Designing a minibinder for an archaeal DNA repair methyltransferase

The target is an archaeal methylated-DNA--protein-cysteine methyltransferase, a protein that repairs DNA by moving a methyl group from a damaged base onto one of its own cysteines. The site is a mixture of helices and loops, with many positively charged side chains.

Target sequence: MTKIKDELFKLLTKIPKGKVTTYKSLAEKLKTSPRAVGRMLNTNTKLVIIPCHRVINNNGLIGGYKNGAPKKKALLRKEGVIFDKHLVSKNCIYKFL

Starting sequence of the 81-residue binder: SKEEEEFKEMAGDAFDEAFDEADAGNEEPGEMNPAVVKKAFKKAMRRLRKQAPGVSEARKKKVLRSIIRDAKRIQREMDNQ

Backbone model:
């Protein structure tokens, strides 16, 4: 049983619509690397409610998505995420305390 | 203008996808590493030449450089809280 993966998915459920977090923030919270976070997110095929699309890069770029950046961006906009030009607005960053 | 905003959106999407490709395999993804940025710029230009052949090379480069500058600023702000 992977405790860090369970903790990751619990953290993701705390992120409301209209907010995003970063691979870096999740990695810091979980005391692991951002690459490991990305790998764990890619392994989730069993729970549909995990909002993996709300995880972006620490530079405001939205990062990878199977169907491409336009579709990920559209989904985030539908949820209320604001883009300043093409980059996610800093005001939409969810910070774990 | 509408046309300018549409091109800026297209360029942003092209750069995001190019950056994701160029950043693949890095242990610290999402960092504005000079080597990754250089590779992403080249890939994004290739995409824009196909997607917007009527836009000048100079304008393509200007918009991509603006995106890179803004992403570097955001990274700095995120690192500083």
């Amino acid at each position: 049983m992977t405790k860090i993966k369970d903790e990751l998915f619990k953290l993701l459920t705390k992120i409301p619509k209209g907010k995003v977090t970063t691979y870096k923030s999740l990695a810091e919270k979980l005391k692991t690397s951002p690459r490991a976070v990305g790998r764990m997110l890619n392994t989730n095929t069993k729970l549909v409610i995990i909002p993996c699309h709300r995880v972006i890069n620490n530079n405001g770029l939205i990062g990878g998505y199977k169907n491409g950046a336009p579709k990920k961006k559209a989904l985030l906009r539908k949820e209320g995420v604001i883009f300043d030009k093409h980059l996610v607005s800093k005001n939409c960053i969810y910070k774990f305390l | 203008s509408k046309e300018e905003e549409e091109f800026k959106e297209m360029a942003g999407d092209a750069f995001d996808e190019a950056f994701d490709e160029a950043d693949a395999g890095n242990e610290e993804p999402g960092e504005m590493n000079p080597a990754v940025v250089k590779k992403a710029f080249k890939k994004a230009m290739r995409r824009l030449r196909k997607q917007a052949p009527g836009v000048s090379e100079a304008r393509k480069k200007k918009v991509l450089r603006s995106i890179i500058r803004d992403a570097k600023r955001i990274q700095r702000e995120m690192d500083n809280q």

All structures and binding effects described here are inferred by computation, and none has been observed experimentally.

The binder starts with three contact regions. Its first helix lies along target Leu61 to Gly64 and reaches Lys73 and Arg77. The following loop passes target Pro34, Arg35 and Asn59, and the third helix meets target Asn58, Asn59 and the stretch from Lys85 to Ile93. Every mutant changes the binder, and each is built on and compared with the best design so far.

The Pro29 to Met mutant is predicted to bind more strongly. In the binder's loop, proline touches target Pro34 and Arg35, and the longer, flexible methionine also reaches target Tyr23, whose ring is a good partner for a sulfur-containing side chain. Target Arg35 also gains a salt bridge with binder Asp23 and a backbone hydrogen bond with binder Glu27. Met29 is carried forward.

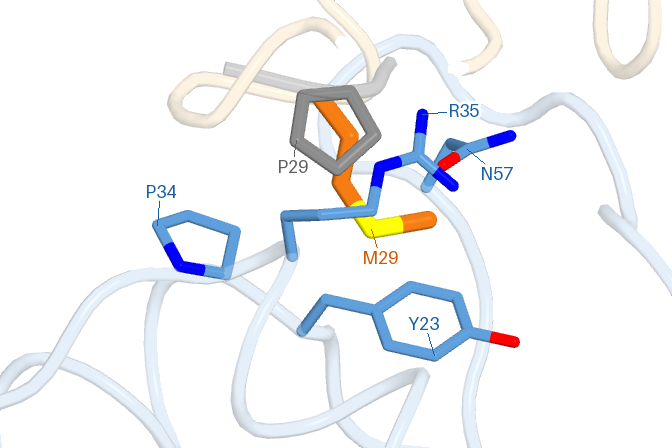
Pro29 to Met beside target Tyr23, Pro34 and Arg35, with the old side chain gray, the new one orange and target residues blue. Dashes in these pictures mark polar contacts in a single prediction; the text follows the consensus of the predictions, so the two can differ.

There is reason to expect that Asp20 to Gln leaves binding about the same. In the first helix, aspartate only grazes target Gly64, whereas glutamine hydrogen-bonds to its backbone and rests against target Gly63. Binder Glu17 stops leaning on target Ala69, which may offset the gain. Asp20 stays.

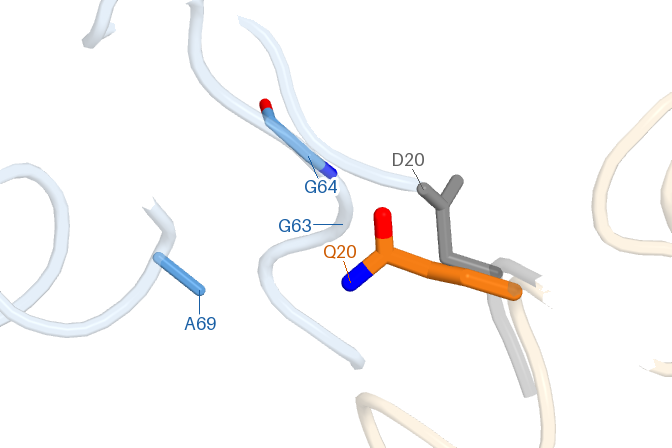
Asp20 to Gln near target Gly63, Gly64 and Ala69.

Once Glu9 to Trp and Asp13 to Leu are in the sequence, predicted affinity is far lower. Both first-helix acids form salt bridges with target Lys73, and Glu9 also pairs with target Arg77. Hydrophobic replacements cannot do this, and the mutant cannot be placed reliably on the target. Lost charge pairing is a plausible cause, though we cannot apportion it between the mutations. Both acids stay.

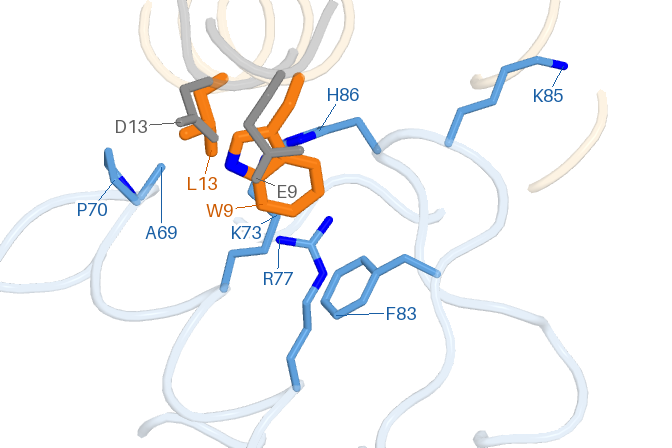
Glu9 to Trp and Asp13 to Leu, laid onto the earlier pose near target Pro70, Lys73 and Arg77.

If Met29 to Glu is tested, it should come out behind the best design so far. Glutamate still touches target Pro34 and Arg35 but misses Tyr23, and binder Asp23 loses its bonds to target Arg35. Even beside an arginine, this position seems to prefer nonpolar contact to negative charge, and methionine remains.

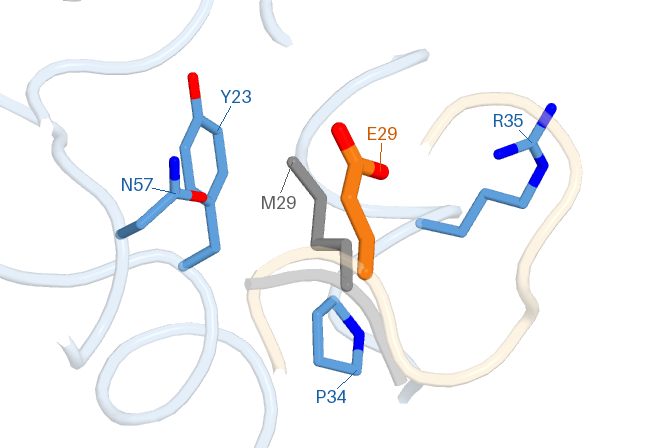
Met29 to Glu beside target Tyr23, Pro34 and Arg35.

The mutant with Glu27 to His and Glu31 to Asp is expected to bind about as strongly. In the loop, Glu27 bonds to target Ser33, Arg35 and Arg39, while histidine merely brushes Arg35. Position 31 goes from glancing contact with target Lys24 and Asn58 to nothing lasting. The contacts do not explain why these losses cost so little. Neither mutation is kept.

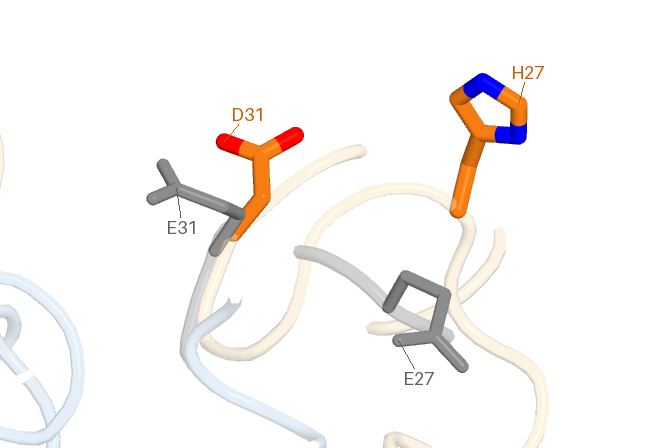
Glu27 to His and Glu31 to Asp, with the old binder laid onto the new pose and no target residue close enough to draw.

We can expect Gly25 to Tyr with Met78 to Trp to make binding neither stronger nor weaker. Loop position 25 only skims target Arg35, before and after. In the third helix, tryptophan keeps methionine's contacts with target Asn58, Lys90 and Ile93 and adds Thr22, Ile56 and Gly60. Covering more surface evidently does not guarantee an advantage, and the pair is set aside.

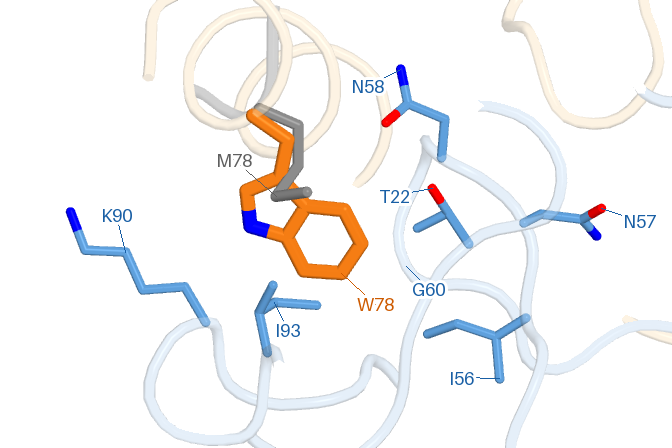
Met78 to Trp among target Thr22, Ile56, Asn58, Gly60, Lys90 and Ile93.

With Asp16 to Tyr and Asp20 to Asn in the first helix, affinity is predicted to fall. Asp16 hydrogen-bonds to the backbone of target Ile62 and Gly63. Tyrosine keeps only the Gly63 bond and trades contact with target Leu61 for Ala69, while Asn20 finds no stable partner. The ring may fit poorly against this stretch of backbone, but the two effects are not separated. The pair is dropped.

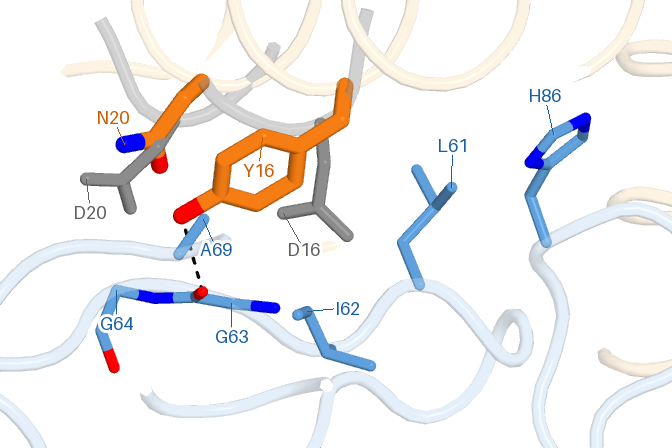
Asp16 to Tyr and Asp20 to Asn along target Leu61 to Gly64 and Ala69.

If Asp20 to Asn is tested together with Val63 to Glu, the mutant should come out ahead of the best design so far. This time Asn20 settles against target Gly63 and hydrogen-bonds to its backbone. An amide can donate a hydrogen bond as well as accept one, which suits exposed backbone. Binder position 63, in the third helix, has no persistent contact before or after, although an acid might complement the positive site from a distance. Neither mutation can take sole credit, and both are carried forward.

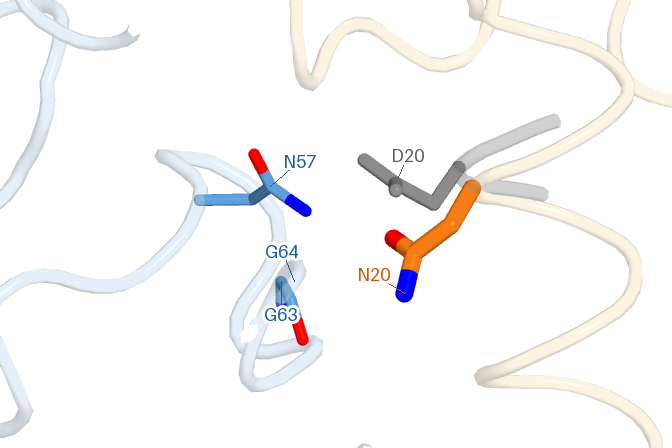
Asp20 to Asn near target Asn57, Gly63 and Gly64.

The Met29 to Pro mutant is predicted to bind less strongly. The restored proline touches only target Pro34, giving up Tyr23 and Arg35, and binder Asp23 again lets go of target Arg35. Among the residues tried here, only methionine reaches the tyrosine, which may be why it does best. It stays.

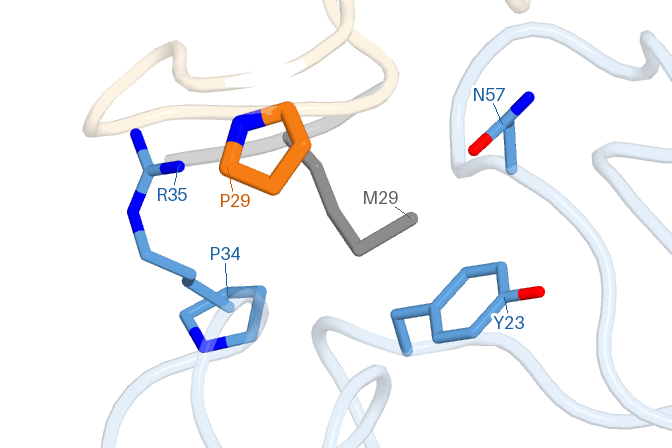
Met29 to Pro beside target Tyr23, Pro34 and Arg35.

There is reason to expect that Phe19 to Asp makes binding much weaker. This first-helix ring lies against target Leu61. Aspartate still touches the leucine and adds a hydrogen bond to target Asn57, but a small charged group is a poor substitute for a broad hydrophobic face. The likely cost is burying that charge, and Phe19 is retained.

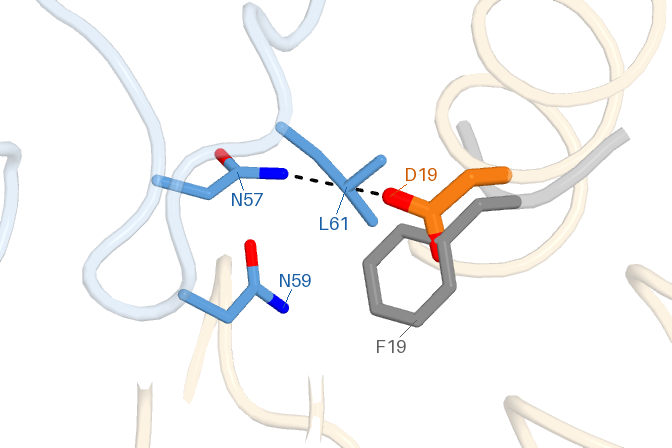
Phe19 to Asp near target Asn57, Asn59 and Leu61.

Once Met78 to Leu is in the sequence, computed affinity is essentially unchanged. Methionine here touches target Ile93, and leucine touches target Asn58 instead. Together with the tryptophan mutant, this suggests that the end of the third helix tolerates hydrophobic side chains of different shapes. Met78 stays.

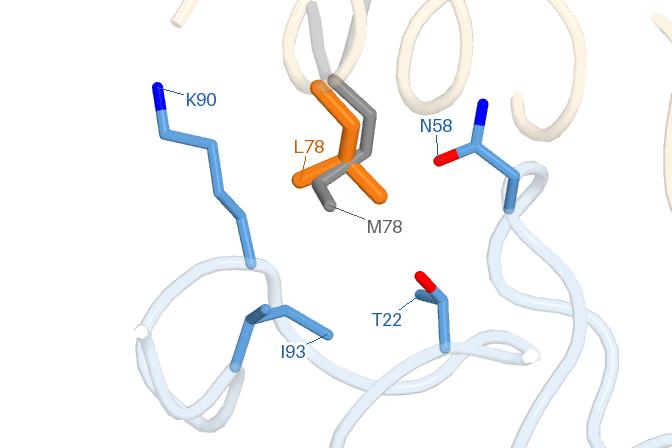
Met78 to Leu near target Asn58, Lys90 and Ile93.

If Gly30 to His and Ala71 to Lys are tested, they should come out far behind the best design so far. The loop backbone at Gly30 hydrogen-bonds to target Asn59, and Ala71 in the third helix sits just within reach of target Asn59 and Leu87. The mutant has no trustworthy bound arrangement. Either larger side chain could crowd this spot, and both small residues are kept.

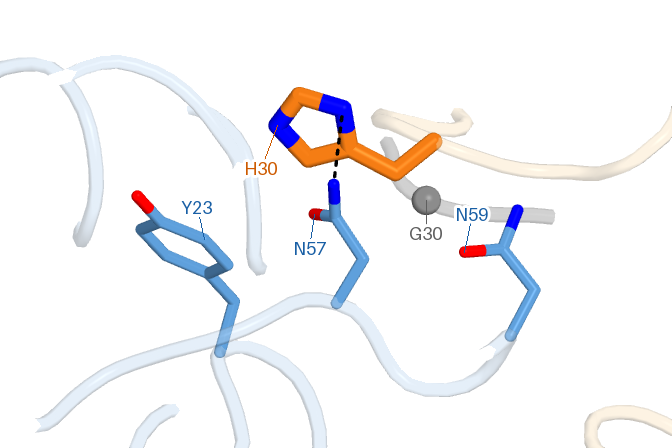
Gly30 to His near target Tyr23, Asn57 and Asn59.

The mutant with Asp16 to Trp and Gly25 to Asp is predicted to bind much less strongly. In the current design, Asp16 touches target Ile62 and hydrogen-bonds to target His86. Tryptophan keeps Ile62 and reaches Ala69 but loses the histidine, and binder Asn20 loses its bond to target Gly63. Position 25 remains marginal to target Arg35. Both aromatic residues tried at position 16 thus look unfavorable, though each came with a second mutation. This pair is discarded.

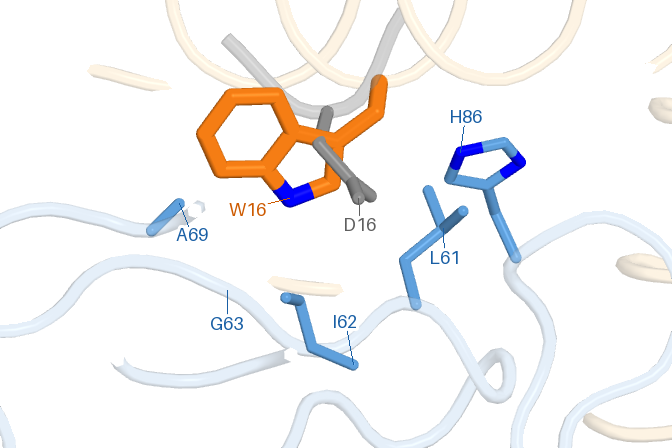
Asp16 to Trp near target Ile62, Gly63, Ala69 and His86.

We can expect Ile74 to Tyr to strengthen binding. From the third helix, isoleucine touches target Asn59 and Leu87. Tyrosine keeps both, extends to target Asn58, Gly60, Val88 and Lys90, and hydrogen-bonds to the Val88 backbone. A ring with a polar tip seems well suited to spanning these two target loops. Binder Asp16 also gains a salt bridge with target Lys73. Tyr74 is carried forward.

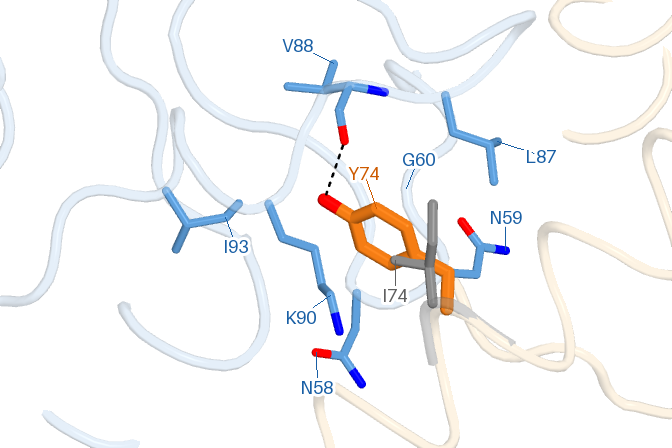
Ile74 to Tyr between target Asn58 to Gly60 and Leu87, Val88 and Lys90.

With Asp13 to Glu in the first helix, predicted affinity is about level. Both acids touch target Pro70, but the longer one lacks the salt bridge to target Lys73, and binder Asp16 loses its bridge too. Keeping a negative charge nearby may matter more than the exact pairing. Asp13 stays.

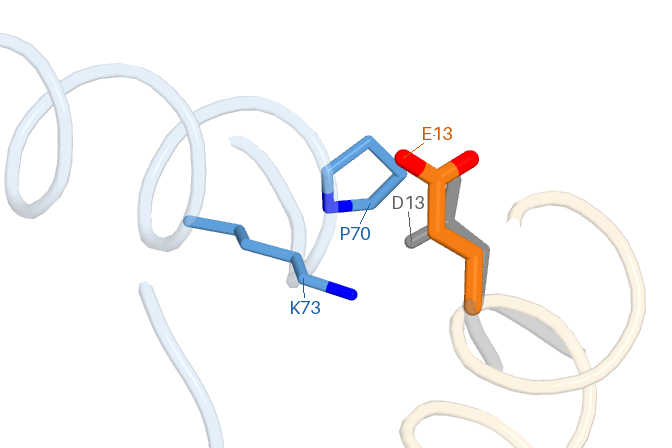
Asp13 to Glu beside target Pro70 and Lys73.

If Gly30 to Phe and Glu77 to Phe are tested, they should trail the best design so far. Phe30 loses the loop's backbone hydrogen bond to target Asn59 and finds nothing in exchange. In the third helix, Phe77 still lies against target Lys90 but cannot form glutamate's salt bridge with it. Either loss could be responsible, and neither mutation is adopted.

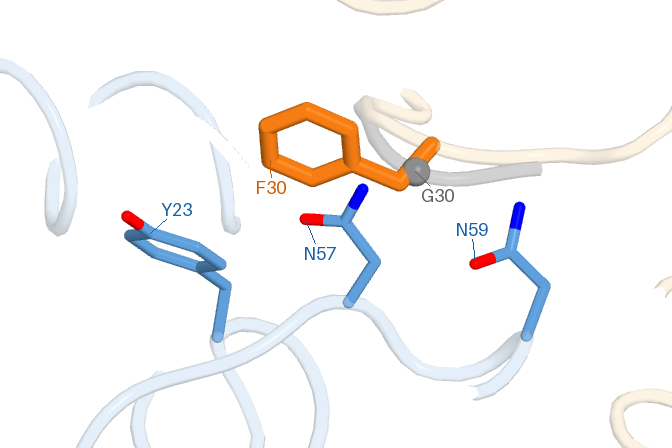
Gly30 to Phe near target Tyr23, Asn57 and Asn59.

The mutant with Phe19 to Leu and Glu27 to Gln is expected to bind less strongly. The smaller leucine makes only faint contact with target Leu61. Glutamine keeps the backbone bond to target Arg35 but loses the Ser33 hydrogen bond and Arg39 salt bridge. The earlier tolerance of His27 points toward position 19, though this pair cannot settle the matter. Both mutations are dropped.

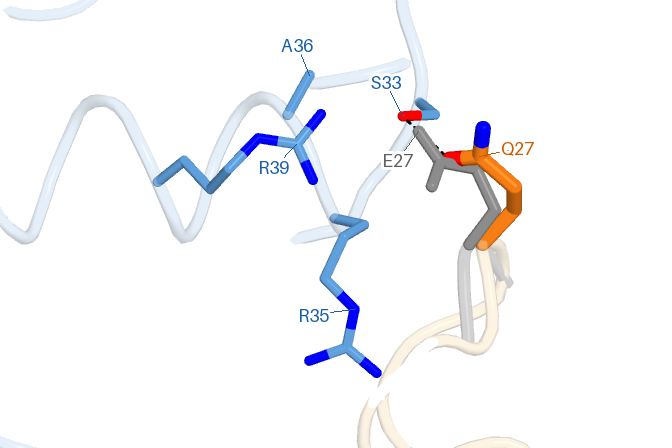
Glu27 to Gln near target Ser33, Arg35 and Arg39.

The best design overall carries Asp20 to Asn, Pro29 to Met, Val63 to Glu and Ile74 to Tyr, and is predicted to bind far better than the start. Its interface is modelled with confidence, and in it binder Glu63 hydrogen-bonds to target His86.

Final sequence: SKEEEEFKEMAGDAFDEAFNEADAGNEEMGEMNPAVVKKAFKKAMRRLRKQAPGVSEARKKKELRSIIRDAKRYQREMDNQ

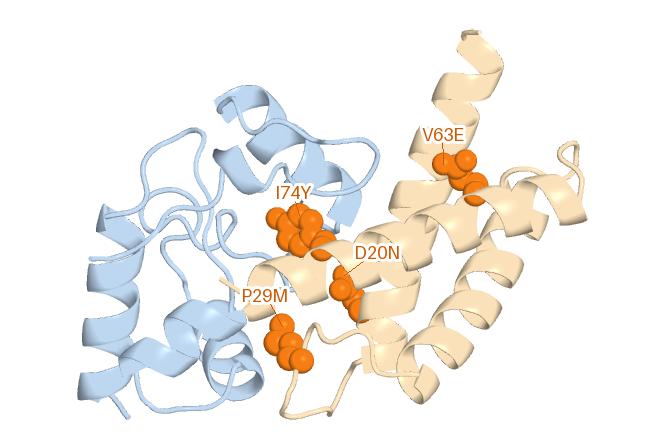
The final complex, with the target pale blue, the binder pale orange and the side chains that differ from the start as orange spheres.

For this target, the predictions favor three well-fitted side chains on the binder: phenylalanine at 19 against target Leu61, methionine at 29 reaching target Tyr23, and tyrosine at 74 between the target loops bearing Asn59 and Val88. They also favor acids at binder positions 9 and 13 facing target Lys73 and Arg77, and Asn20 against the target backbone in combination with Glu63. Binder positions 27 and 78 appear more forgiving.

The predictions argue against aspartate at binder position 19 and against proline or glutamate at 29. With less certainty, because the mutations came in pairs, they discourage hydrophobic replacements for the acids at 9, 13, 16 and 77, and bulky residues at 30 and 71, where the binder passes close to target Asn59.